Target: PadR family transcriptional regulator, from bacteria.

Target sequence: MYRFVEPVVLYALKRKGESHGYDLAGVVQECALTDAEIERASLYRTLKQLEAGGYVTSRWEADESGPARRLYRLTESGERYLQEWVDRLDRLAQSMARFVQEVRSLGSGGD

Starting nanobody, the first reference: DVQLQASGGGSVQAGGSLRLSCVASQNIDDKFAMGWYRQVPGSQRERVALIGKFRIRYAGSVEGRFTISRDNAKNSIYLQMNNLKPEDSAVYYCRALLPRDYWGQGTQVTVSS

The two are predicted to dock like this:
């Protein structure tokens, strides 16, 4: 089943603001569109892909004691991309609802 | 390293209630999500409930019957399980989604008809 990880990551960044990847791991689980687990590897792969597309940028955190960590943020084009995803998801949800209604109507047969 | 201690499992008849507890060995910032998962032999572990910074979510099969809550002062999360069904029988695990994942040891829940 397609898990729609990309729009969830964009939303997580919009909601959290600039964040480390590890802070996003919990948020994407909270906001997932399906019950399937979103693995950390999938989150980081998606962040990399979104950055390559210009929808997310990152910087290394300066002056942090301990290991250097990336901070990710949503770009303006990333904001627009999330809205395109919202429109696409809205259309899909309506299509799915119609399908479910049709199948249930056949099963109930006017009993 | 963080250690999670789950407890509160037991045997109960269908329609009954149980409350699970999970205590962390140290403070966990409430920005990090925590959750309850369950597993029956031969199946993959399934997420039952998750409590995060912004929202709570439940598996569809338990929504309306189970309630997750968090007490940051006690480094704990809880799972109130009402109207229990035989299908809820499983080993329940708590999880903390810190920079790495931490899992508690399981607690057995057995629901008899």

No binding has been measured here: the interfaces are predicted, and a computational model scores how each edit changes them.

### Design 1: F32T, R55W, P99V

Q: F32 (CDR1) and P99 (CDR3) both pack on the target's Y22, and P99's backbone also H-bonds R40. R55 (CDR2) H-bonds Y11, lies near the like-charged R15, and meets E30 and C31. What happens when all three change?

A: The design falls far behind in the prediction, so the reference stays as it was. None of the new residues is placed with confidence. Threonine and valine both lack an aromatic ring and tryptophan lacks arginine's charge, but the three effects can't be separated.

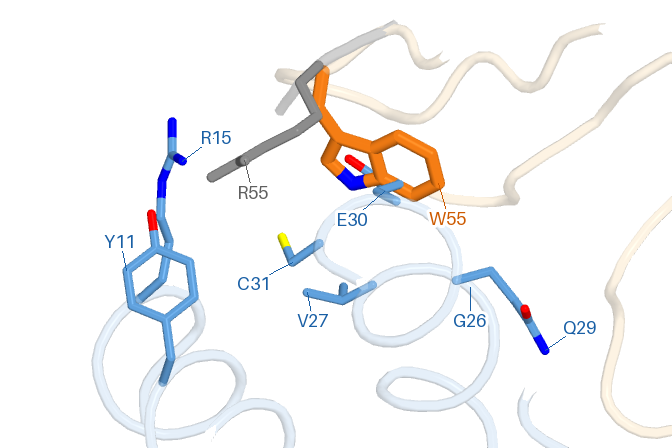
Close-up of R55W laid onto the earlier pose, near the target's Y11, R15, E30 and C31, with the old side chain gray, the new one orange and the target blue. In every panel, a dashed line is a polar contact in that particular model; the text follows the consensus of the predictions, so the two can differ.

### Design 2: L50A, R55S, P99I

Q: In the reference, L50 (CDR2) packs on the target's Q29 and E30. R55 and P99 keep the contacts described above. Do smaller residues at 50 and 55, with isoleucine at 99, serve as well?

A: Computed binding goes down sharply, and the model offers no trustworthy placement for the new side chains. Alanine and serine are smaller than what they replace, so lost contact is a likely factor, though no single edit can be blamed.

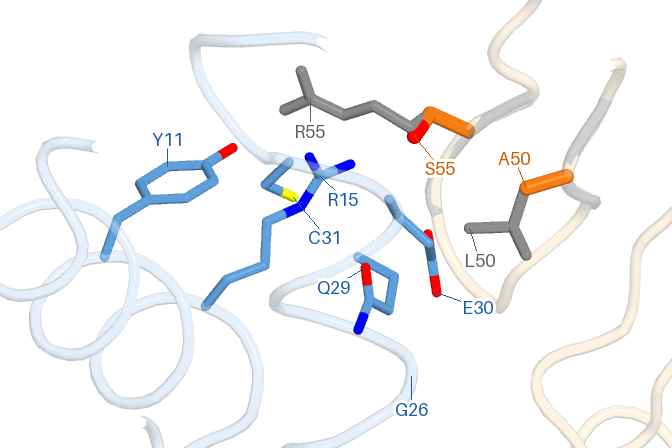
Close-up of R55S and L50A laid onto the earlier pose, near the target's Y11, Q29, E30 and C31.

### Design 3: F32L, G52S, F54Y

Q: F54 (CDR2) packs on the target's R15, K16 and V27, and its backbone H-bonds E30. G52 (CDR2) only grazes E30, while F32 sits on Y22. Can these three positions take modest swaps?

A: This trio is predicted to be very harmful. The new contacts can't be read with confidence. Tyrosine adds a polar hydroxyl to a greasy ring and leucine removes a ring, either of which might contribute.

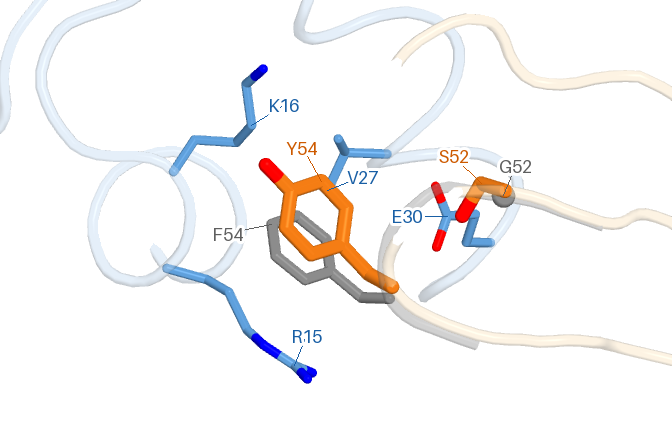
Close-up of F54Y and G52S laid onto the earlier pose, near the target's R15, K16, V27 and E30.

### Design 4: K31N, K53N, D101E

Q: K31 (CDR1) forms a salt bridge with the target's D23, and D101 (CDR3) forms one with R40. K53 (CDR2) H-bonds E30 through its backbone. What follows if the lysines become asparagine and the aspartate becomes glutamate?

A: The design comes out plainly behind. N53 keeps the backbone H-bond, but N31 has no lasting contact and E101 hardly reaches R40. R55's H-bond to Y11 and P99's backbone H-bond to R40 go too. Losing lysine's charge opposite D23 probably hurts, but the edits came together.

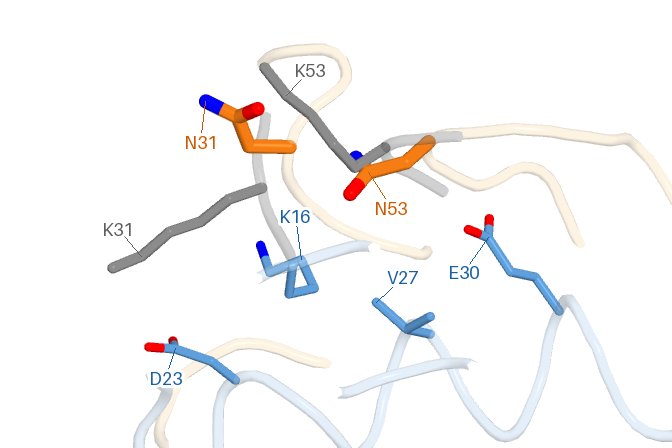
Close-up of K53N and K31N, near the target's K16, D23, V27 and E30.

### Design 5: D101G

Q: Here D101 changes alone. Its salt bridge with the target's R40 is the contact at stake. Can glycine stand in?

A: It is expected to reduce affinity strongly. The model is unsure of the resulting pose, but glycine has no side chain and no charge to offer R40, which likely explains much of the drop.

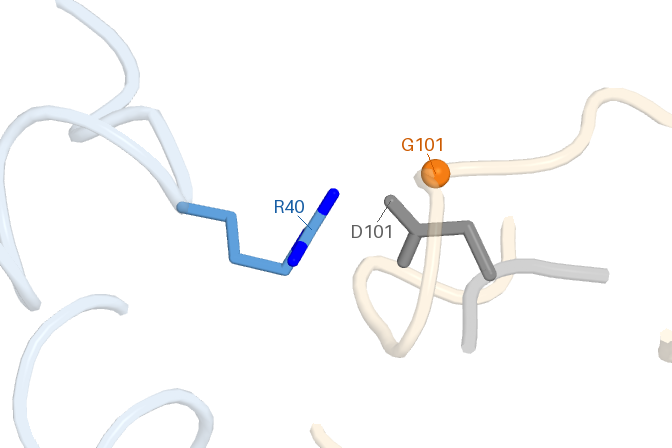
Close-up of D101G beside the target's R40.

### Design 6: L50M, G52F, D101L

Q: L50 packs on the target's Q29 and E30, G52 touches E30 lightly, and D101 pairs with R40. How does a greasier set fare?

A: Far behind the reference, in the prediction, with no dependable pose for any of the three. Leucine can't pair with R40's charge, in keeping with D101G. The shares of L50M and G52F stay unknown.

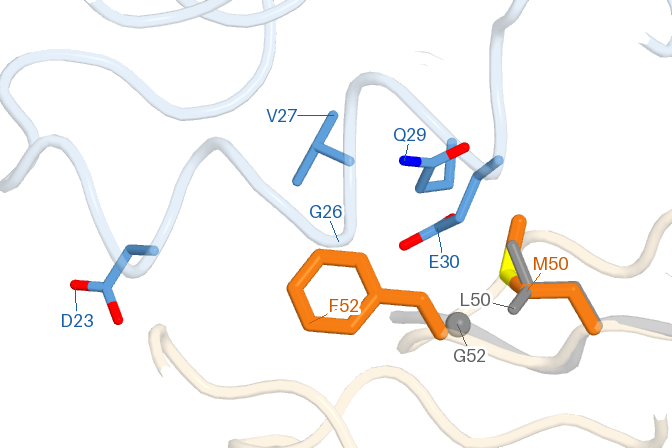
Close-up of L50M and G52F laid onto the earlier pose, near the target's G26, V27, Q29 and E30.

### Design 7: F32Y

Q: F32 packs on the target's Y22. Does tyrosine, which keeps the ring and adds a hydroxyl, change much?

A: The edit is predicted to be harmless, neither gaining nor losing noticeably, and the reference keeps F32. Y32 now makes only slight contact with D23, and R55 loses its H-bond to Y11. Keeping an aromatic ring may be why the swap is tolerated, though the contacts alone would suggest a loss.

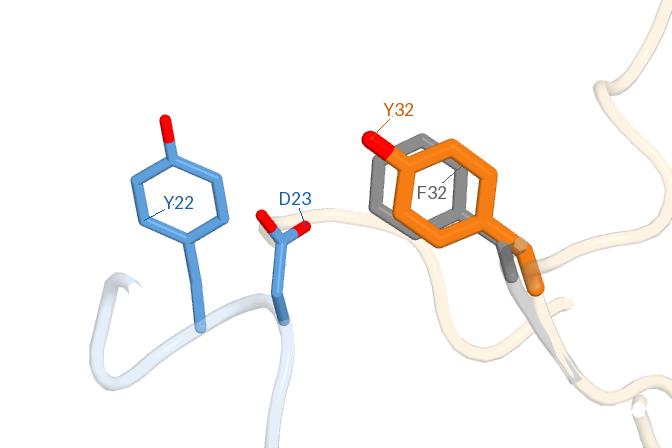
Close-up of F32Y, near the target's Y22 and D23.

### Design 8: F32L, G52L, R95G

Q: R95 (CDR3) forms a salt bridge with the target's E37. F32 sits on Y22, and G52 lies lightly against E30. What if the first becomes glycine and the other two leucine?

A: Computed binding drops steeply, and no new contact can be trusted. R95G removes a positive charge that faces an acid, a plausible cost, but it can't be told apart from the other two edits.

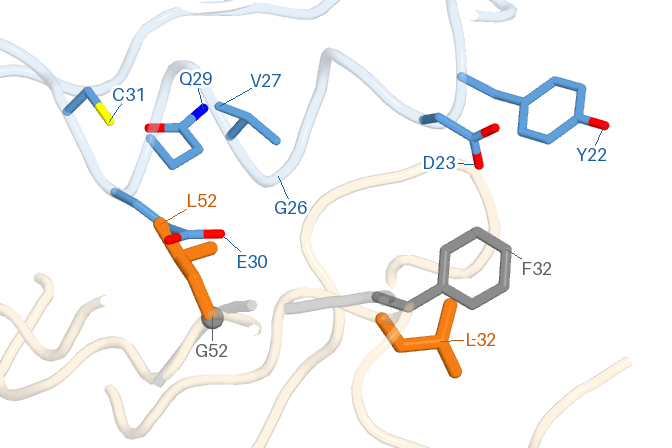
Close-up of G52L and F32L laid onto the earlier pose, near the target's Y22, D23, Q29 and E30.

### Design 9: F32D

Q: Position 32 again, alone: the ring that packs on the target's Y22 gives way to a small acid. What is the effect?

A: F32D is predicted to be very harmful, and its pose is uncertain. A charged side chain is a poor partner for an aromatic ring, and the target's D23, also acidic, is close by. Tyrosine was tolerated here; aspartate isn't.

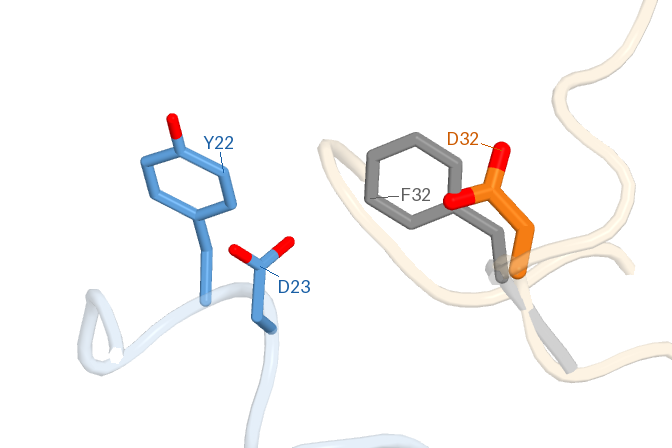
Close-up of F32D laid onto the earlier pose, near the target's Y22 and D23.

### Design 10: K31S, K53I, P99D

Q: K31 pairs with the target's D23, K53 H-bonds E30 through its backbone, and P99 packs on Y22 and H-bonds R40 through its backbone. Can serine, isoleucine and aspartate replace them?

A: Together they are expected to reduce affinity greatly, and the model can't settle their poses. Serine carries no charge for D23, one possible reason among three.

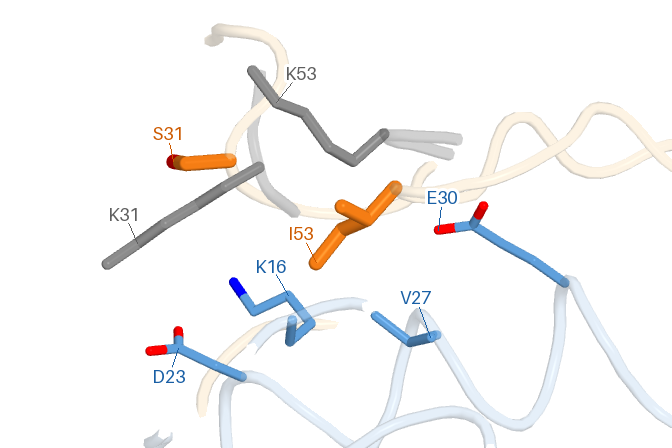
Close-up of K53I and K31S laid onto the earlier pose, near the target's K16, D23, V27 and E30.

### Design 11: R55K

Q: R55 H-bonds the target's Y11, packs on E30 and C31, and H-bonds E30 through its backbone. Lysine keeps the positive charge. Is that enough?

A: Not quite: the design comes out behind, though less severely than many others. Only the backbone H-bond to E30 remains. The charge alone doesn't seem to replace arginine's broader contact.

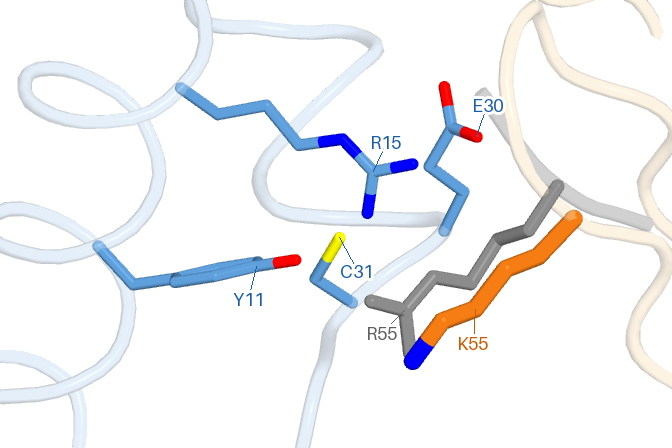
Close-up of R55K, near the target's Y11, R15, E30 and C31.

### Design 12: K53L

Q: K53's listed contact is a backbone H-bond to the target's E30. Does the side chain matter, if leucine takes its place?

A: Apparently a great deal, as computed binding falls sharply. The pose is too uncertain to show what is lost. One likely reason is that a greasy side chain suits the charged surroundings of K16 and E30 poorly.

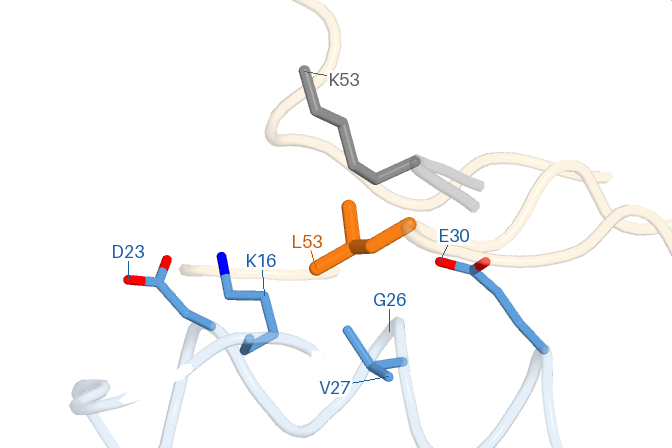
Close-up of K53L laid onto the earlier pose, near the target's K16, V27 and E30.

### Design 13: K31Y, R55Y, R100W

Q: K31 pairs with the target's D23, R55 reaches Y11, E30 and C31, and R100 (CDR3) just brushes R40. What do three aromatic residues do instead?

A: They put the design far behind in the prediction, without a reliable pose. Three positive charges vanish at once, two of them near target acids, which may weigh heavily. Which loss matters most is unresolved.

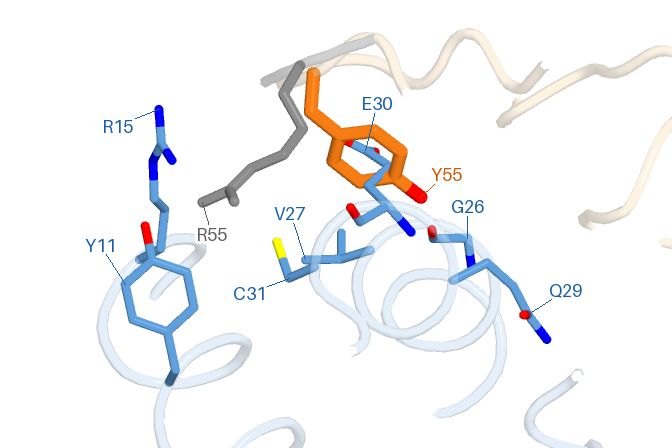
Close-up of R55Y laid onto the earlier pose, near the target's Y11, R15, E30 and C31.

### Design 14: G52Y, F54L, L98G

Q: L98 (CDR3) H-bonds the target's R40 through its backbone. F54 packs on R15, K16 and V27, and G52 has slight contact with E30. How does changing all three turn out?

A: The combination is predicted to be very harmful, with no confident placement. F54L gives up a ring and G52Y adds bulk, but this design alone can't assign the blame.

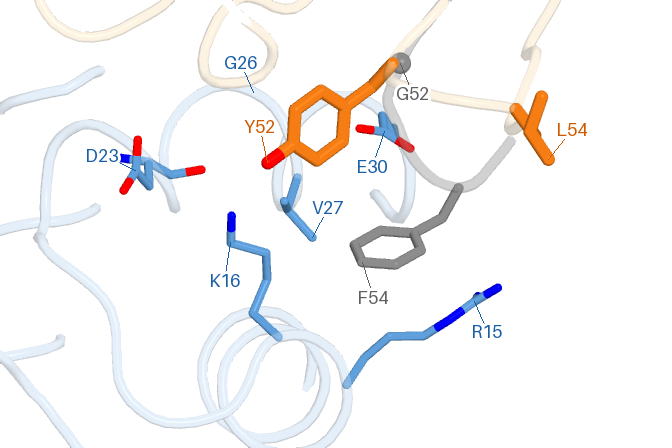
Close-up of F54L and G52Y laid onto the earlier pose, near the target's R15, K16, V27 and E30.

### Design 15: L98G

Q: Now L98 changes by itself, with the same backbone H-bond to the target's R40 at stake. What does glycine do?

A: It comes out ahead, and L98G is carried into the new reference. G98 keeps the backbone H-bond, which needs no side chain, and R100's backbone gains one to R40. Yet R47 (framework) loses its contacts with Q29 and E37, and R55 its H-bond to Y11, so the contacts don't fully explain the gain. The trouble in the previous design therefore probably lies with G52Y, F54L or both.

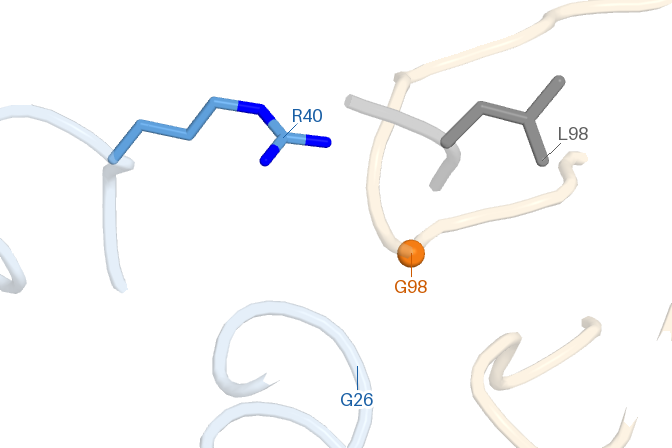
Close-up of L98G, near the target's G26 and R40.

### Design 16: G98D

Q: Starting from the new reference, G98 becomes aspartate. Does an acid near the target's R40 add anything?

A: Computed binding goes down. D98's side chain H-bonds the backbone of G26 instead, and R47 regains Q29 and E37. But K31 loses its salt bridge with D23, and R100 its backbone H-bond to R40; those losses may outweigh the gains.

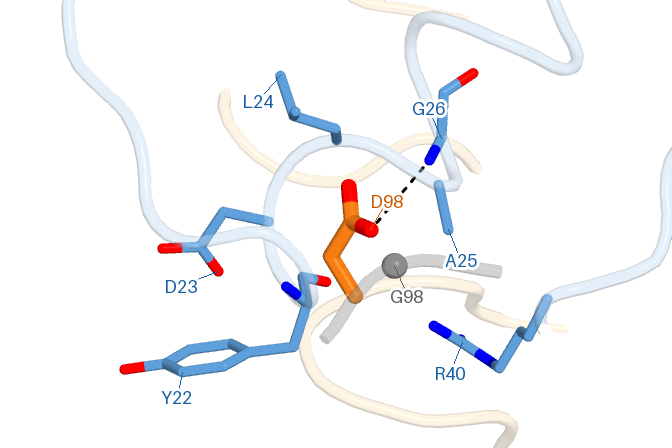
Close-up of G98D, near the target's Y22, D23, G26 and R40.

### Design 17: L50V

Q: L50 packs on the target's Q29 and E30. Is the slightly smaller valine an adequate substitute?

A: The edit is expected to reduce affinity strongly. V50 still packs on E30 but no longer on Q29, and R47 newly packs on D35. Valine's smaller size probably accounts for the lost contact, though the drop looks large for so small a change.

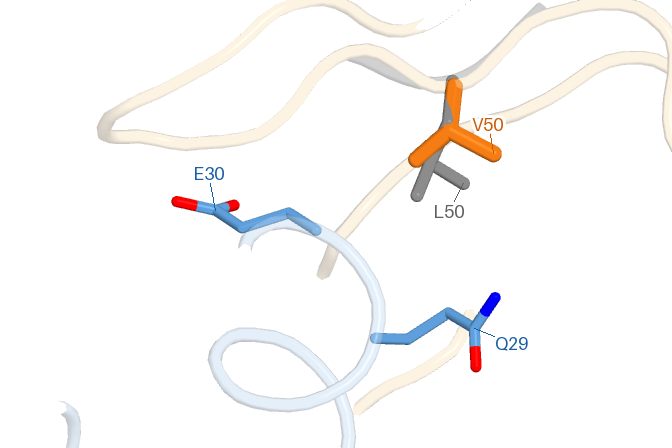
Close-up of L50V, near the target's Q29 and E30.

### Design 18: D30S, K53E, P99D

Q: D30 (CDR1) has no lasting target contact, K53 H-bonds the target's E30 through its backbone, and P99 packs on Y22. What do these three edits do on the L98G reference?

A: They are predicted to be helpful, and all three join the reference. E53 keeps the backbone H-bond and adds a salt bridge with K16, an attraction of opposite charges that likely helps. D99 still packs on Y22, S30 touches nothing steadily, and R47 regains Q29 and E37. The share of each edit is unknown.

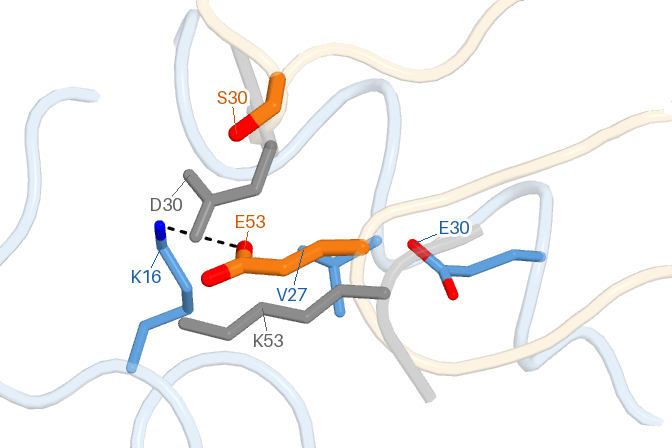
Close-up of K53E and D30S, near the target's K16, V27 and E30.

### The overall best

The last reference is the best design, computed to be far ahead of the start. It carries D30S, K53E, L98G and P99D, and its predicted interface is moderately confident.

Final sequence: DVQLQASGGGSVQAGGSLRLSCVASQNIDSKFAMGWYRQVPGSQRERVALIGEFRIRYAGSVEGRFTISRDNAKNSIYLQMNNLKPEDSAVYYCRALGDRDYWGQGTQVTVSS

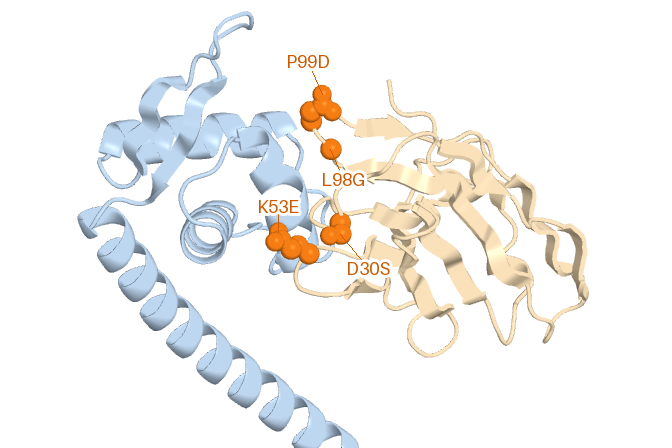
The whole final complex, with the target pale blue, the binder pale orange and the side chains that differ from the start as orange spheres.

### What this target wants from a binder

Q: Which positions carry the interface, and what does each need?

A: The predictions favor matching charges. In the final model, R47, R57 and R95 face the target's acidic D35 and E37, while D101 faces R40 and E53 faces K16. Position 101 favors aspartate: glycine fails alone, and glutamate and leucine fail in company. R47 and R57 were never edited, and R95 only in a group. K31 pairs with D23, and every design that replaces it falls behind, always with other edits present.

Position 55 favors arginine over lysine. Position 50 favors leucine, since even valine costs a lot. Position 32 favors an aromatic ring: tyrosine is harmless, aspartate very harmful. F54 packs on R15, K16 and V27, and its replacements fail only in groups, so its need for phenylalanine is likely but unproven.

Position 53 seems to suit glutamate, while leucine is best avoided. Position 98 favors glycine over leucine or aspartate. Aspartate at 99 appears in both a failing and a winning group, so its effect depends on context or on its companions. Larger residues at G52 appear only in failing groups, which makes them a risk rather than a settled fault.